# Mutating an antibody Fv against prefoldin subunit 1

The target was prefoldin subunit 1 from Ogataea: METQLNEKQEELNVTNVVLARLAQQNRVLELQIQEIKNSGNEKVWESCGKAFLGTPVKDYETKLNQQIKDNKDSVNSLEKKKHYLETTVKTTFDNMSKFLGPAPSSSTA

The starting Fv, numbered sequentially along each chain, was: VH: QVQLQQWGAGLLKPSETLSLTCAVYGGSVNSNFWSWIRQPPGKGLEWIGEIVFDIYTTYNPSLKSRVTMSVDTSKNQFSLKVSSVTAADTAVYFCARGNRSNFALEVWGKGTTVTVSS VL: QSVLTQPPSASGTPGQRVSISCSGSSSNIGSDSVWWYQQLPGTAPKLLIFDNSKRPSGVPDRFSGSKSGTSASLAISGLRSEDEADYYCAAYDFLNMDHVFGTGTKVTVL

In silico complex, binder last:
Amino acid sequence: METQLNEKQEELNVTNVVLARLAQQNRVLELQIQEIKNSGNEKVWESCGKAFLGTPVKDYETKLNQQIKDNKDSVNSLEKKKHYLETTVKTTFDNMSKFLGPAPSSSTA
Amino acid sequence: QVQLQQWGAGLLKPSETLSLTCAVYGGSVNSNFWSWIRQPPGKGLEWIGEIVFDIYTTYNPSLKSRVTMSVDTSKNQFSLKVSSVTAADTAVYFCARGNRSNFALEVWGKGTTVTVSS
Amino acid sequence: QSVLTQPPSASGTPGQRVSISCSGSSSNIGSDSVWWYQQLPGTAPKLLIFDNSKRPSGVPDRFSGSKSGTSASLAISGLRSEDEADYYCAAYDFLNMDHVFGTGTKVTVL
């Protein structure tokens, strides 16, 4: 039980790390969109190997907004996983507490 | 200590699908994030993608249309498929475990050589 | 697409200090940590430096890393023949959601 509880805590930790990474990416994407709007340029230059490709600002903004939406969908899935892990950790801990509430006799095997 | 053992077909013809598997020993495939990296002969390292559970993946944008990664929780394994291979996909392919706190690729498989014939 | 730029080679004699530069952008090195990997001939890469300057257990303190702005550096002091290897920097790119590696530097011990 204690090893299984630790494994579920580690899964929860990984889930939180991924959620934090997605939040950071969305912040970067939002700043990029704002920078494009503030520049007033009609095109942006995207890296394409060793060259740059001129992309209309509207198309590039649409691409970045689609990435933000995809990230939000991933966040929704991971928040469900996070809730499952939190519930599982709590249930596992509560079950251990029932069997360990009074100091249990040593079970020698 | 976590160990990774990888395998898959080493010789392919153009247009075939590359399929590689990495087994995780000494840890759970659900406790970390997992990557595939490749290295063409005499060239540098190229990250292919990463997966966490069976629900979160990111792929190298230049490969995304041809790459699928998956997890098999019951076997404690994760896998890579690359469709429509060409000679440009000839490389040594590595699986790796990412560190939960710092994202470093801290444990690497020994590599699988894949050759796409012409 | 995204790539971190390194010199293709560096060399020194035993005991010397060798430095390897790594140049990136604001969306990768400028936004996050830098890692360094050592690849001995015929082997898989091995983690050498994480979080810009930290060493995993078992990595000698003659390896050091630093970061400034969008650039990073690996230094090898007291160069030894076993340090002859390829060295790669790496970073996470938050704009592309990908891990990017440097172009690699072959270190030769003369």

All structures and outcomes here were computed, with no binding measurement behind them.

## 1. Heavy N30R

In the starting design, which served as the first reference, heavy Asn30 rested against target Glu11. With arginine there, predicted affinity was about the same, and the mutation was not kept. Arg30 formed a salt bridge with Glu11 but approached the positive target Lys8, while heavy Arg100 lost its bridge to target Glu10. These effects may have cancelled.

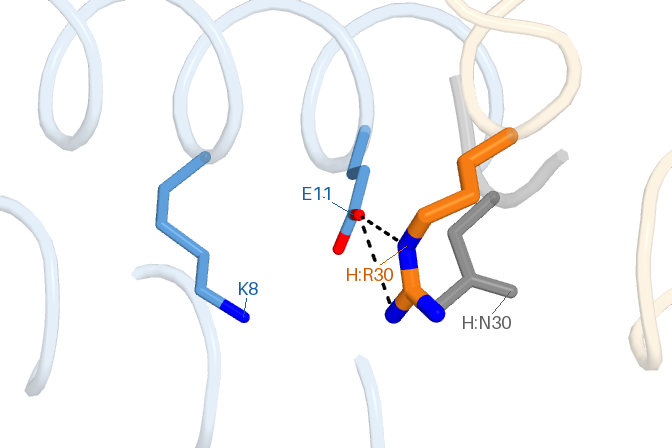
Heavy N30R with target Lys8 and Glu11, showing the old side chain in gray, the new in orange and target residues in blue. In every panel, a dashed line is a polar contact in that particular model; some don't hold up in repeat predictions, and the text doesn't count them.

## 2. Light Y92W

Light Tyr92 lay against target Arg21. The calculation had no real preference for tryptophan, so tyrosine stayed. Trp92 made the same contact, suggesting that either ring could support the arginine side chain.

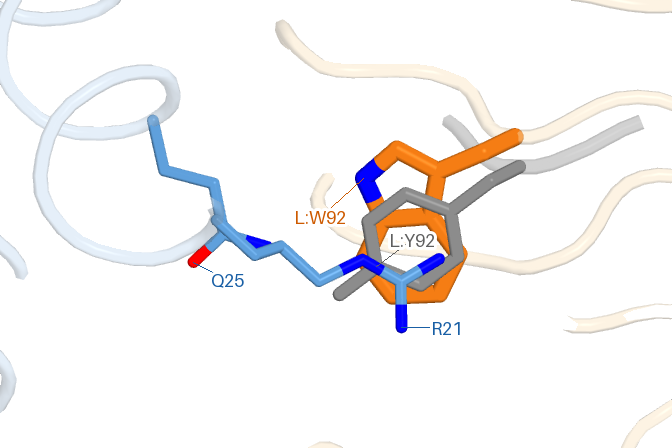
Light Y92W with target Arg21 and Gln25.

## 3. Heavy E50Y and light L95M

Heavy Glu50 formed a salt bridge with target Arg21, and light Leu95 grazed a target patch including Val28, Leu29 and Gln32. The mutant was far less likely to bind, by the model, and was discarded. It could not be placed reliably on the target. Losing the charge partner of Arg21 was a plausible cause, although neither mutation was tested alone.

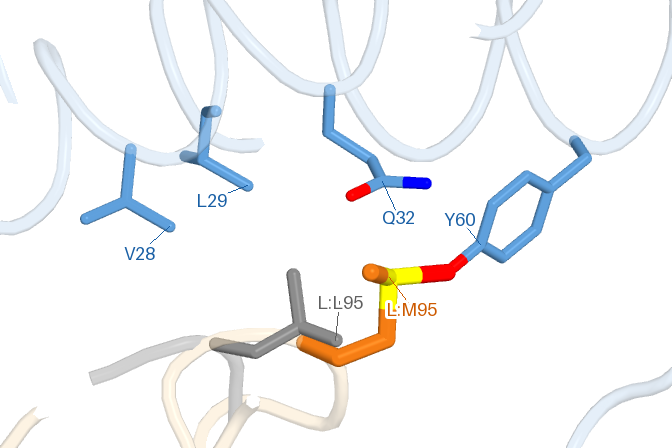
Light L95M with target Val28, Leu29, Gln32 and Tyr60.

## 4. Heavy F33D, light Y92T and light F94S

All three original rings met target Arg21, heavy Phe33 only faintly. Light Phe94 also covered target Gln24, Gln25 and Val28. The calculation strongly disfavored this mutant, and the reference stood. No dependable binding geometry emerged. Removing so much aromatic surface probably mattered, but the blame could not be divided.

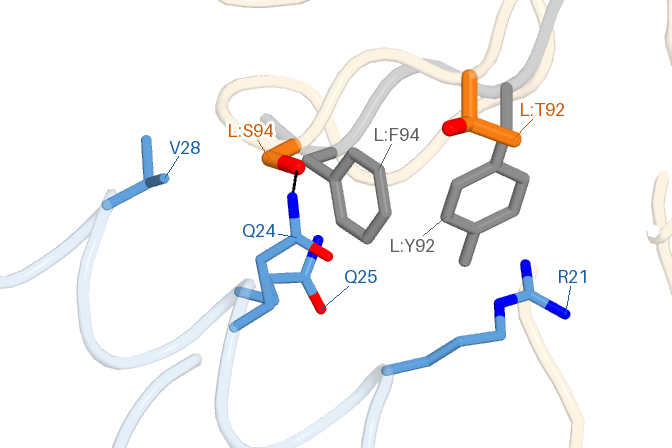
Light F94S and Y92T with target Arg21, Gln24, Gln25 and Val28.

## 5. Heavy N30S and heavy N32D

Heavy Asn30 contacted target Glu11, and heavy Asn32 brushed target Val14. Predicted affinity was lower, so both asparagines stayed. Neither new residue held a steady contact, and heavy Asp54 now sat near Glu11. Extra negative charge may have been unwelcome beside this acidic stretch of the target.

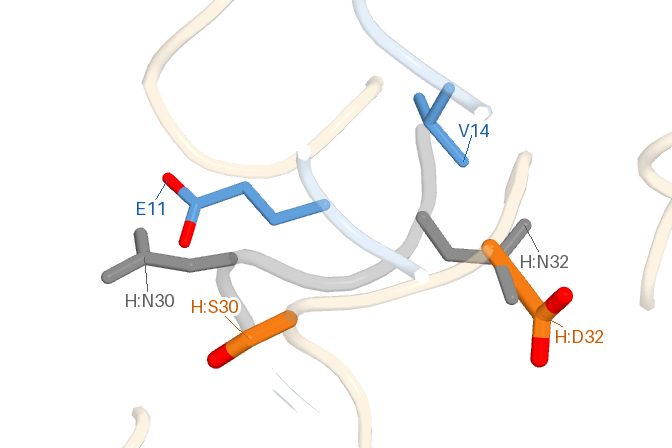
Heavy N30S and N32D with target Glu11 and Val14.

## 6. Heavy N30R, light S31A and light H99S

Heavy Asn30 met target Glu11, while light Ser31 and His99 skimmed target Gln24 and Arg21, respectively. The model rated the mutant level with the reference, which was retained. Arg30 again paired with Glu11, the Ala31 backbone hydrogen-bonded to Gln24, and Ser99 had no lasting contact. The new polar bonds apparently brought little net gain.

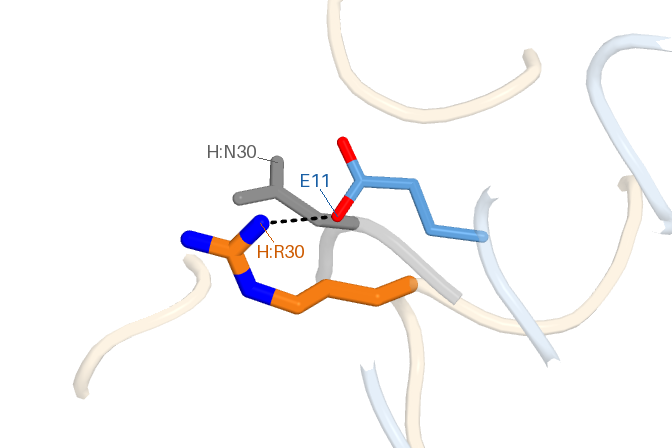
Heavy N30R with target Glu11.

## 7. Heavy R100V and light S31L

Heavy Arg100 lay along target Val14 and formed a salt bridge with target Glu10; light Ser31 just reached target Gln24. This mutant was favored by the calculation and became the reference. Val100 kept the Val14 contact, and Leu31 settled against target Val28. Heavy Phe53 also gained target Thr15, and light Gln1 hydrogen-bonded to target Ser47. Matching nonpolar side chains to the helix's valines may have outweighed the lost bridge, though neither mutation could be credited alone.

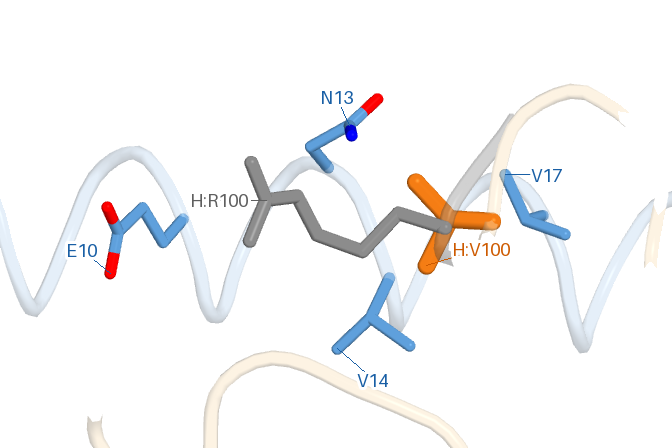
Heavy R100V with target Glu10, Asn13, Val14 and Val17.

## 8. Light H99E

Light His99 now hydrogen-bonded to target Arg21. Glutamate left predicted affinity essentially unchanged and was not adopted. Despite its complementary charge, Glu99 found no steady partner, while heavy Ser31 gained a hydrogen bond to target Glu10. The histidine's bond seemed dispensable.

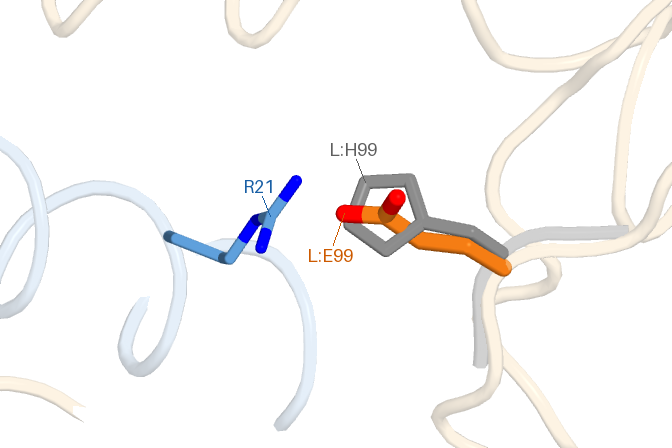
Light H99E with target Arg21.

## 9. Heavy F53P

Heavy Phe53 spread across target Glu11, Val14, Thr15 and Lys81. By the model, the proline mutant was less likely to bind, and it was dropped. Pro53 held none of those contacts, and heavy Asn30 and Tyr56 lost target Glu11 and Leu22, respectively. Both the missing ring and proline's backbone constraint could have contributed.

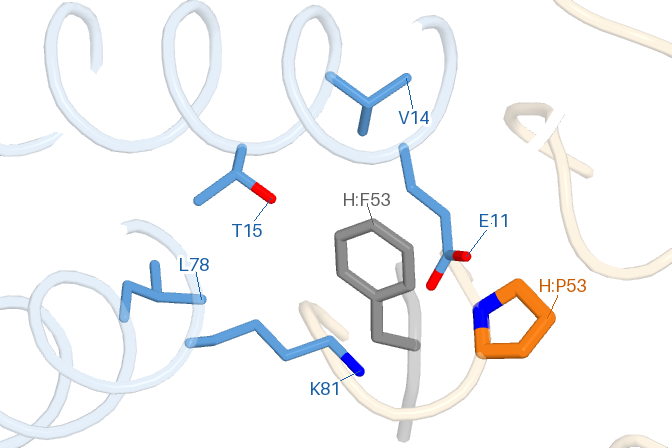
Heavy F53P with target Glu11, Val14, Thr15, Leu78 and Lys81.

## 10. Heavy F103Q

Heavy Phe103 leaned on target Val17 and Arg21. Predicted affinity was higher with glutamine, and the mutation joined the reference. Gln103 preserved the Val17 contact and hydrogen-bonded to Arg21. Glutamine probably suited this mixed surface because its methylene groups can meet a valine while its amide oxygen accepts a bond from arginine.

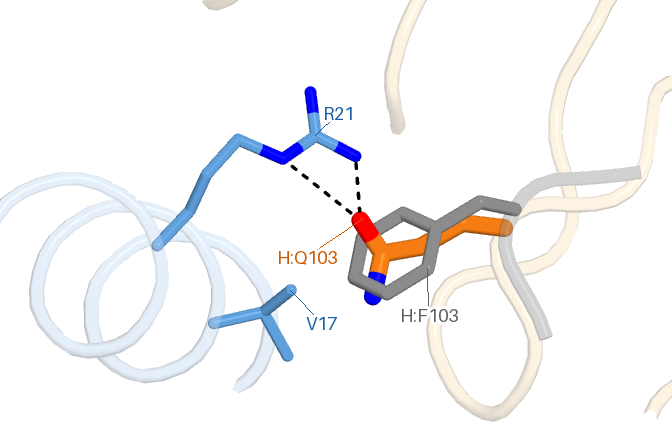
Heavy F103Q with target Val17 and Arg21.

## 11. Heavy F53P and light D32N

Heavy Phe53 touched target Glu11, Val14 and Lys81, whereas light Asp32 had no stable target partner. The pair was neither favored nor disfavored by the calculation and was set aside. Neither new residue engaged the target, but heavy Ile55 gained target Val18 and light Met97 gained target Arg21. The changed reference or D32N might explain why proline was now tolerated.

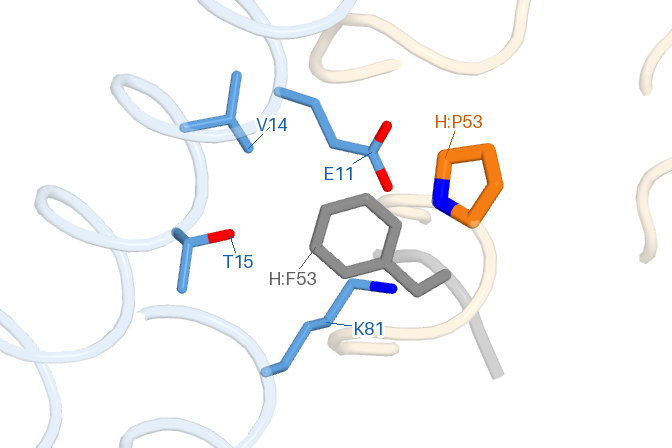
Heavy F53P with target Glu11, Val14, Thr15 and Lys81.

## 12. Heavy F53D, heavy I55L and heavy V100K

Heavy Phe53 had those same partners, heavy Ile55 met target Leu78, and heavy Val100 met target Asn13 and Val14. Predicted affinity hardly moved, leaving the reference in place. Asp53 made no steady contact, Leu55 lay against target Lys81, and Lys100 restored a salt bridge to target Glu10. That bridge may have offset lost packing.

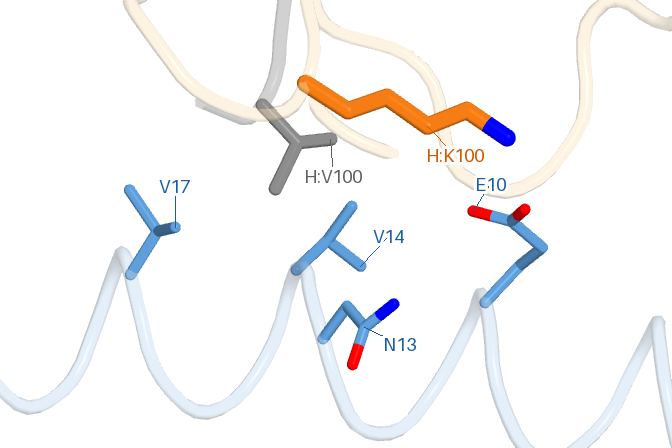
Heavy V100K with target Glu10, Asn13, Val14 and Val17.

## 13. Light F94S

Light Phe94 covered target Gln24, Gln25 and Val28, with a backbone hydrogen bond to Gln25. The mutant was about as likely to bind, by the model, and was not carried forward. Ser94 only grazed that patch, but new contacts elsewhere with target Glu10, Val18 and Arg21 perhaps compensated. F94S alone therefore seemed unlikely to explain mutant 4.

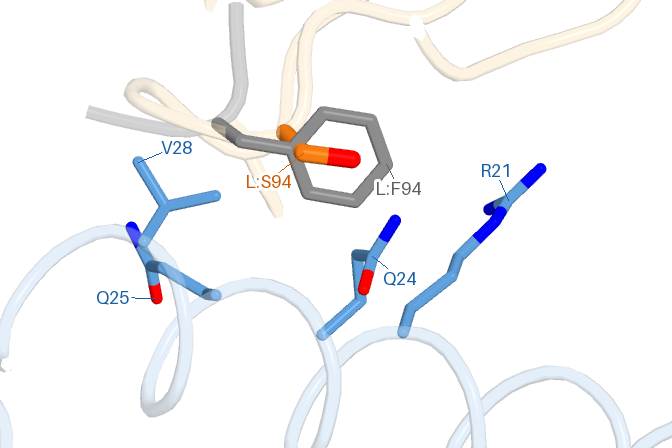
Light F94S with target Arg21, Gln24, Gln25 and Val28.

## 14. Heavy F33D

By now heavy Phe33 sat against target Val14, Val17 and Val18. Predicted affinity was far lower with aspartate, so phenylalanine remained. Asp33 formed a salt bridge with target Arg21, and heavy Asp54 paired with target Lys81 while nearing the like-charged target Glu11. The bridges apparently could not replace a ring covering the valines, a loss that may also have hurt mutant 4.

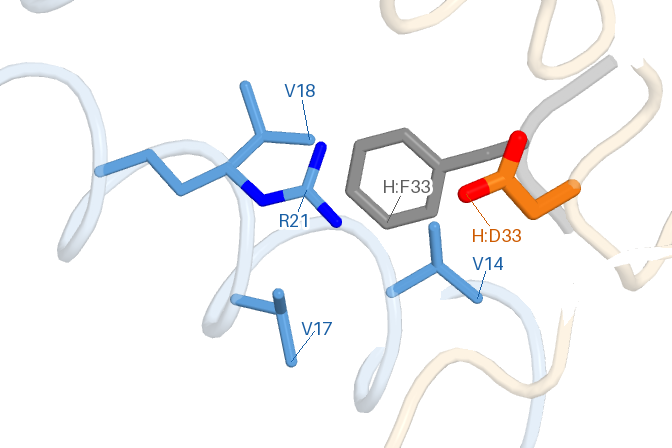
Heavy F33D with target Val14, Val17, Val18 and Arg21.

## 15. Heavy N30G, heavy S31G and heavy F53Y

Heavy Asn30 and Ser31 touched target Glu11 and Glu10, respectively, and heavy Phe53 spanned target Glu11, Val14 and Lys81. The calculation found little difference, and the reference held. The glycines made only glancing contacts and Tyr53 no steady one, while heavy Ile55 and light Met97 again picked up target Val18 and Arg21. These loop positions appeared forgiving.

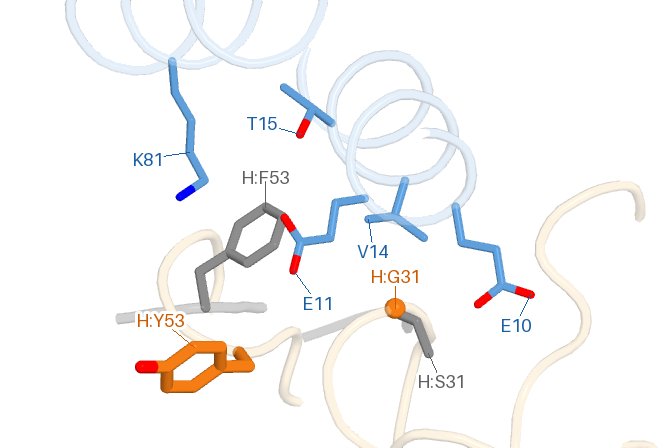
Heavy F53Y and S31G with target Glu10, Glu11, Val14, Thr15 and Lys81.

## 16. Light M97T

Light Met97 contacted target Gln25 and Gln67. Threonine gave similar predicted affinity and was not kept. Thr97 stayed against Gln25 and added a hydrogen bond to it, possibly balancing the loss of Gln67.

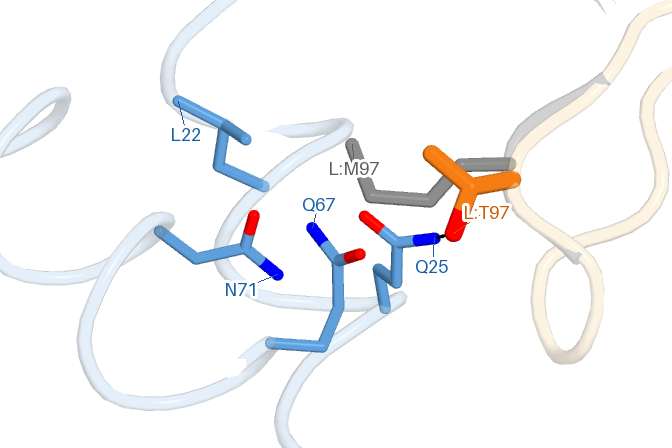
Light M97T with target Leu22, Gln25, Gln67 and Asn71.

## 17. Heavy N30R, light Y92F and light F94S

Heavy Asn30 met target Glu11, light Tyr92 met target Arg21, and light Phe94 covered target Gln24, Gln25 and Val28. The mutant was more likely to bind, by the model, and became the reference. Arg30 only brushed Glu11, Phe92 stayed on Arg21, and Ser94 hydrogen-bonded to Gln24. In the heavy chain, Phe53 lost its contacts, but Ser31 bonded to target Glu10, Asp54 paired with target Lys81, and Ile55 reached target Val18.

N30R and F94S had each been neutral alone, and Y92F was never isolated. The gain could thus have come from Y92F or from a joint adjustment of the fit.

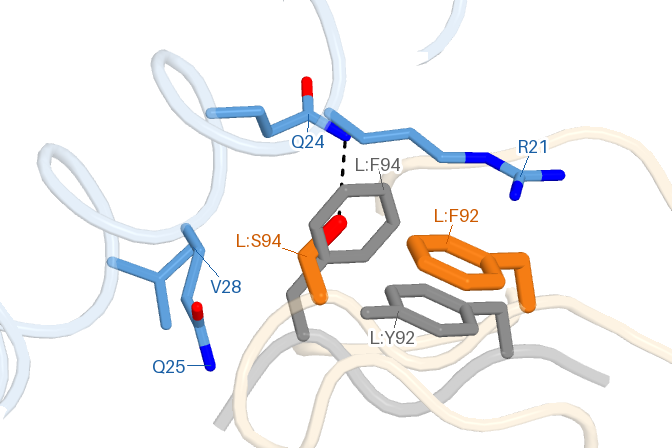
Light F94S and Y92F with target Arg21, Gln24, Gln25 and Val28.

## 18. Heavy N32Q

Heavy Asn32 lightly touched target Val14. Lengthening it made no appreciable difference to predicted affinity, and the reference stayed. Gln32 skimmed target Glu10 and Val14, probably too loosely to matter. Heavy Gln103 regained its hydrogen bond to target Arg21, while heavy Phe33 lost target Val18.

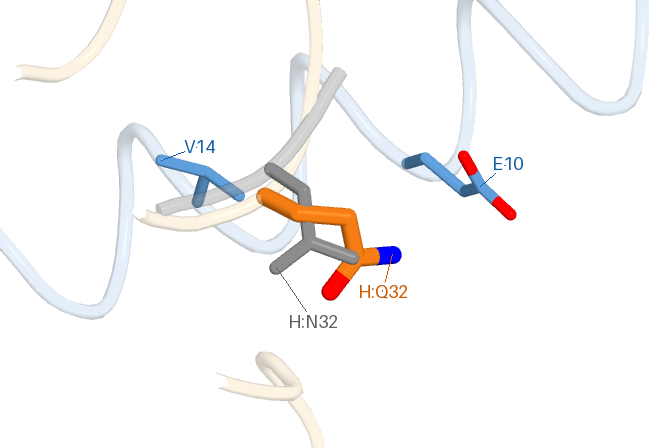
Heavy N32Q with target Glu10 and Val14.

## What the target wanted from a binder

Mutant 17 was the best overall, with far higher predicted affinity than the start. It carried heavy N30R, R100V and F103Q, and light S31L, Y92F and F94S: VH: QVQLQQWGAGLLKPSETLSLTCAVYGGSVRSNFWSWIRQPPGKGLEWIGEIVFDIYTTYNPSLKSRVTMSVDTSKNQFSLKVSSVTAADTAVYFCARGNVSNQALEVWGKGTTVTVSS VL: QSVLTQPPSASGTPGQRVSISCSGSSSNIGLDSVWWYQQLPGTAPKLLIFDNSKRPSGVPDRFSGSKSGTSASLAISGLRSEDEADYYCAAFDSLNMDHVFGTGTKVTVL

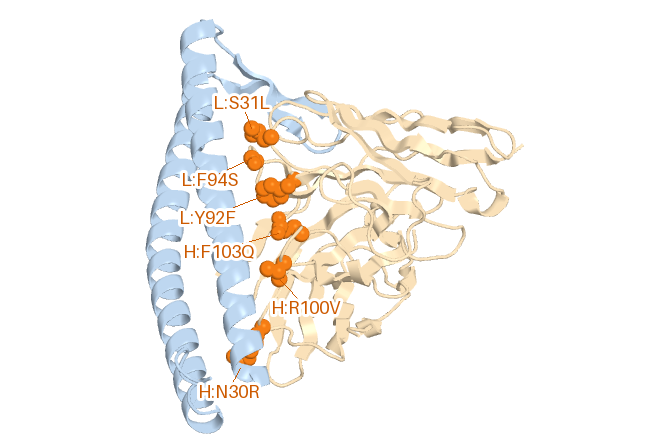
The final complex, with the target in pale blue, the binder in pale orange and side chains that differ from the start as orange spheres.

The predictions favored nonpolar cover for the helical face bearing target Val14, Val17 and Val18. The ring of heavy Phe33 had the clearest support, with heavy Val52, Ile55, Tyr56 and Val100 sharing that face. At heavy 103, beside Val17, glutamine was preferred to phenylalanine, although its hydrogen bond did not persist in the final model.

Around target Arg21, favored designs kept an acid at heavy 50 and an aromatic ring at light 92, though these features were removed only alongside other mutations. Polar groups completed the interface: heavy Ser31 and Asp54 met target Glu10 and Lys81, and light Asp32 and Ser94 met target Gln24.

The calculations argued against aspartate at heavy 33 and, less certainly, against losing heavy Glu50 or adding an acid at heavy 32. Proline at heavy 53 was at best tolerated. Added salt bridges did not reliably raise predicted affinity, and they did not make up for taking the ring off the valines.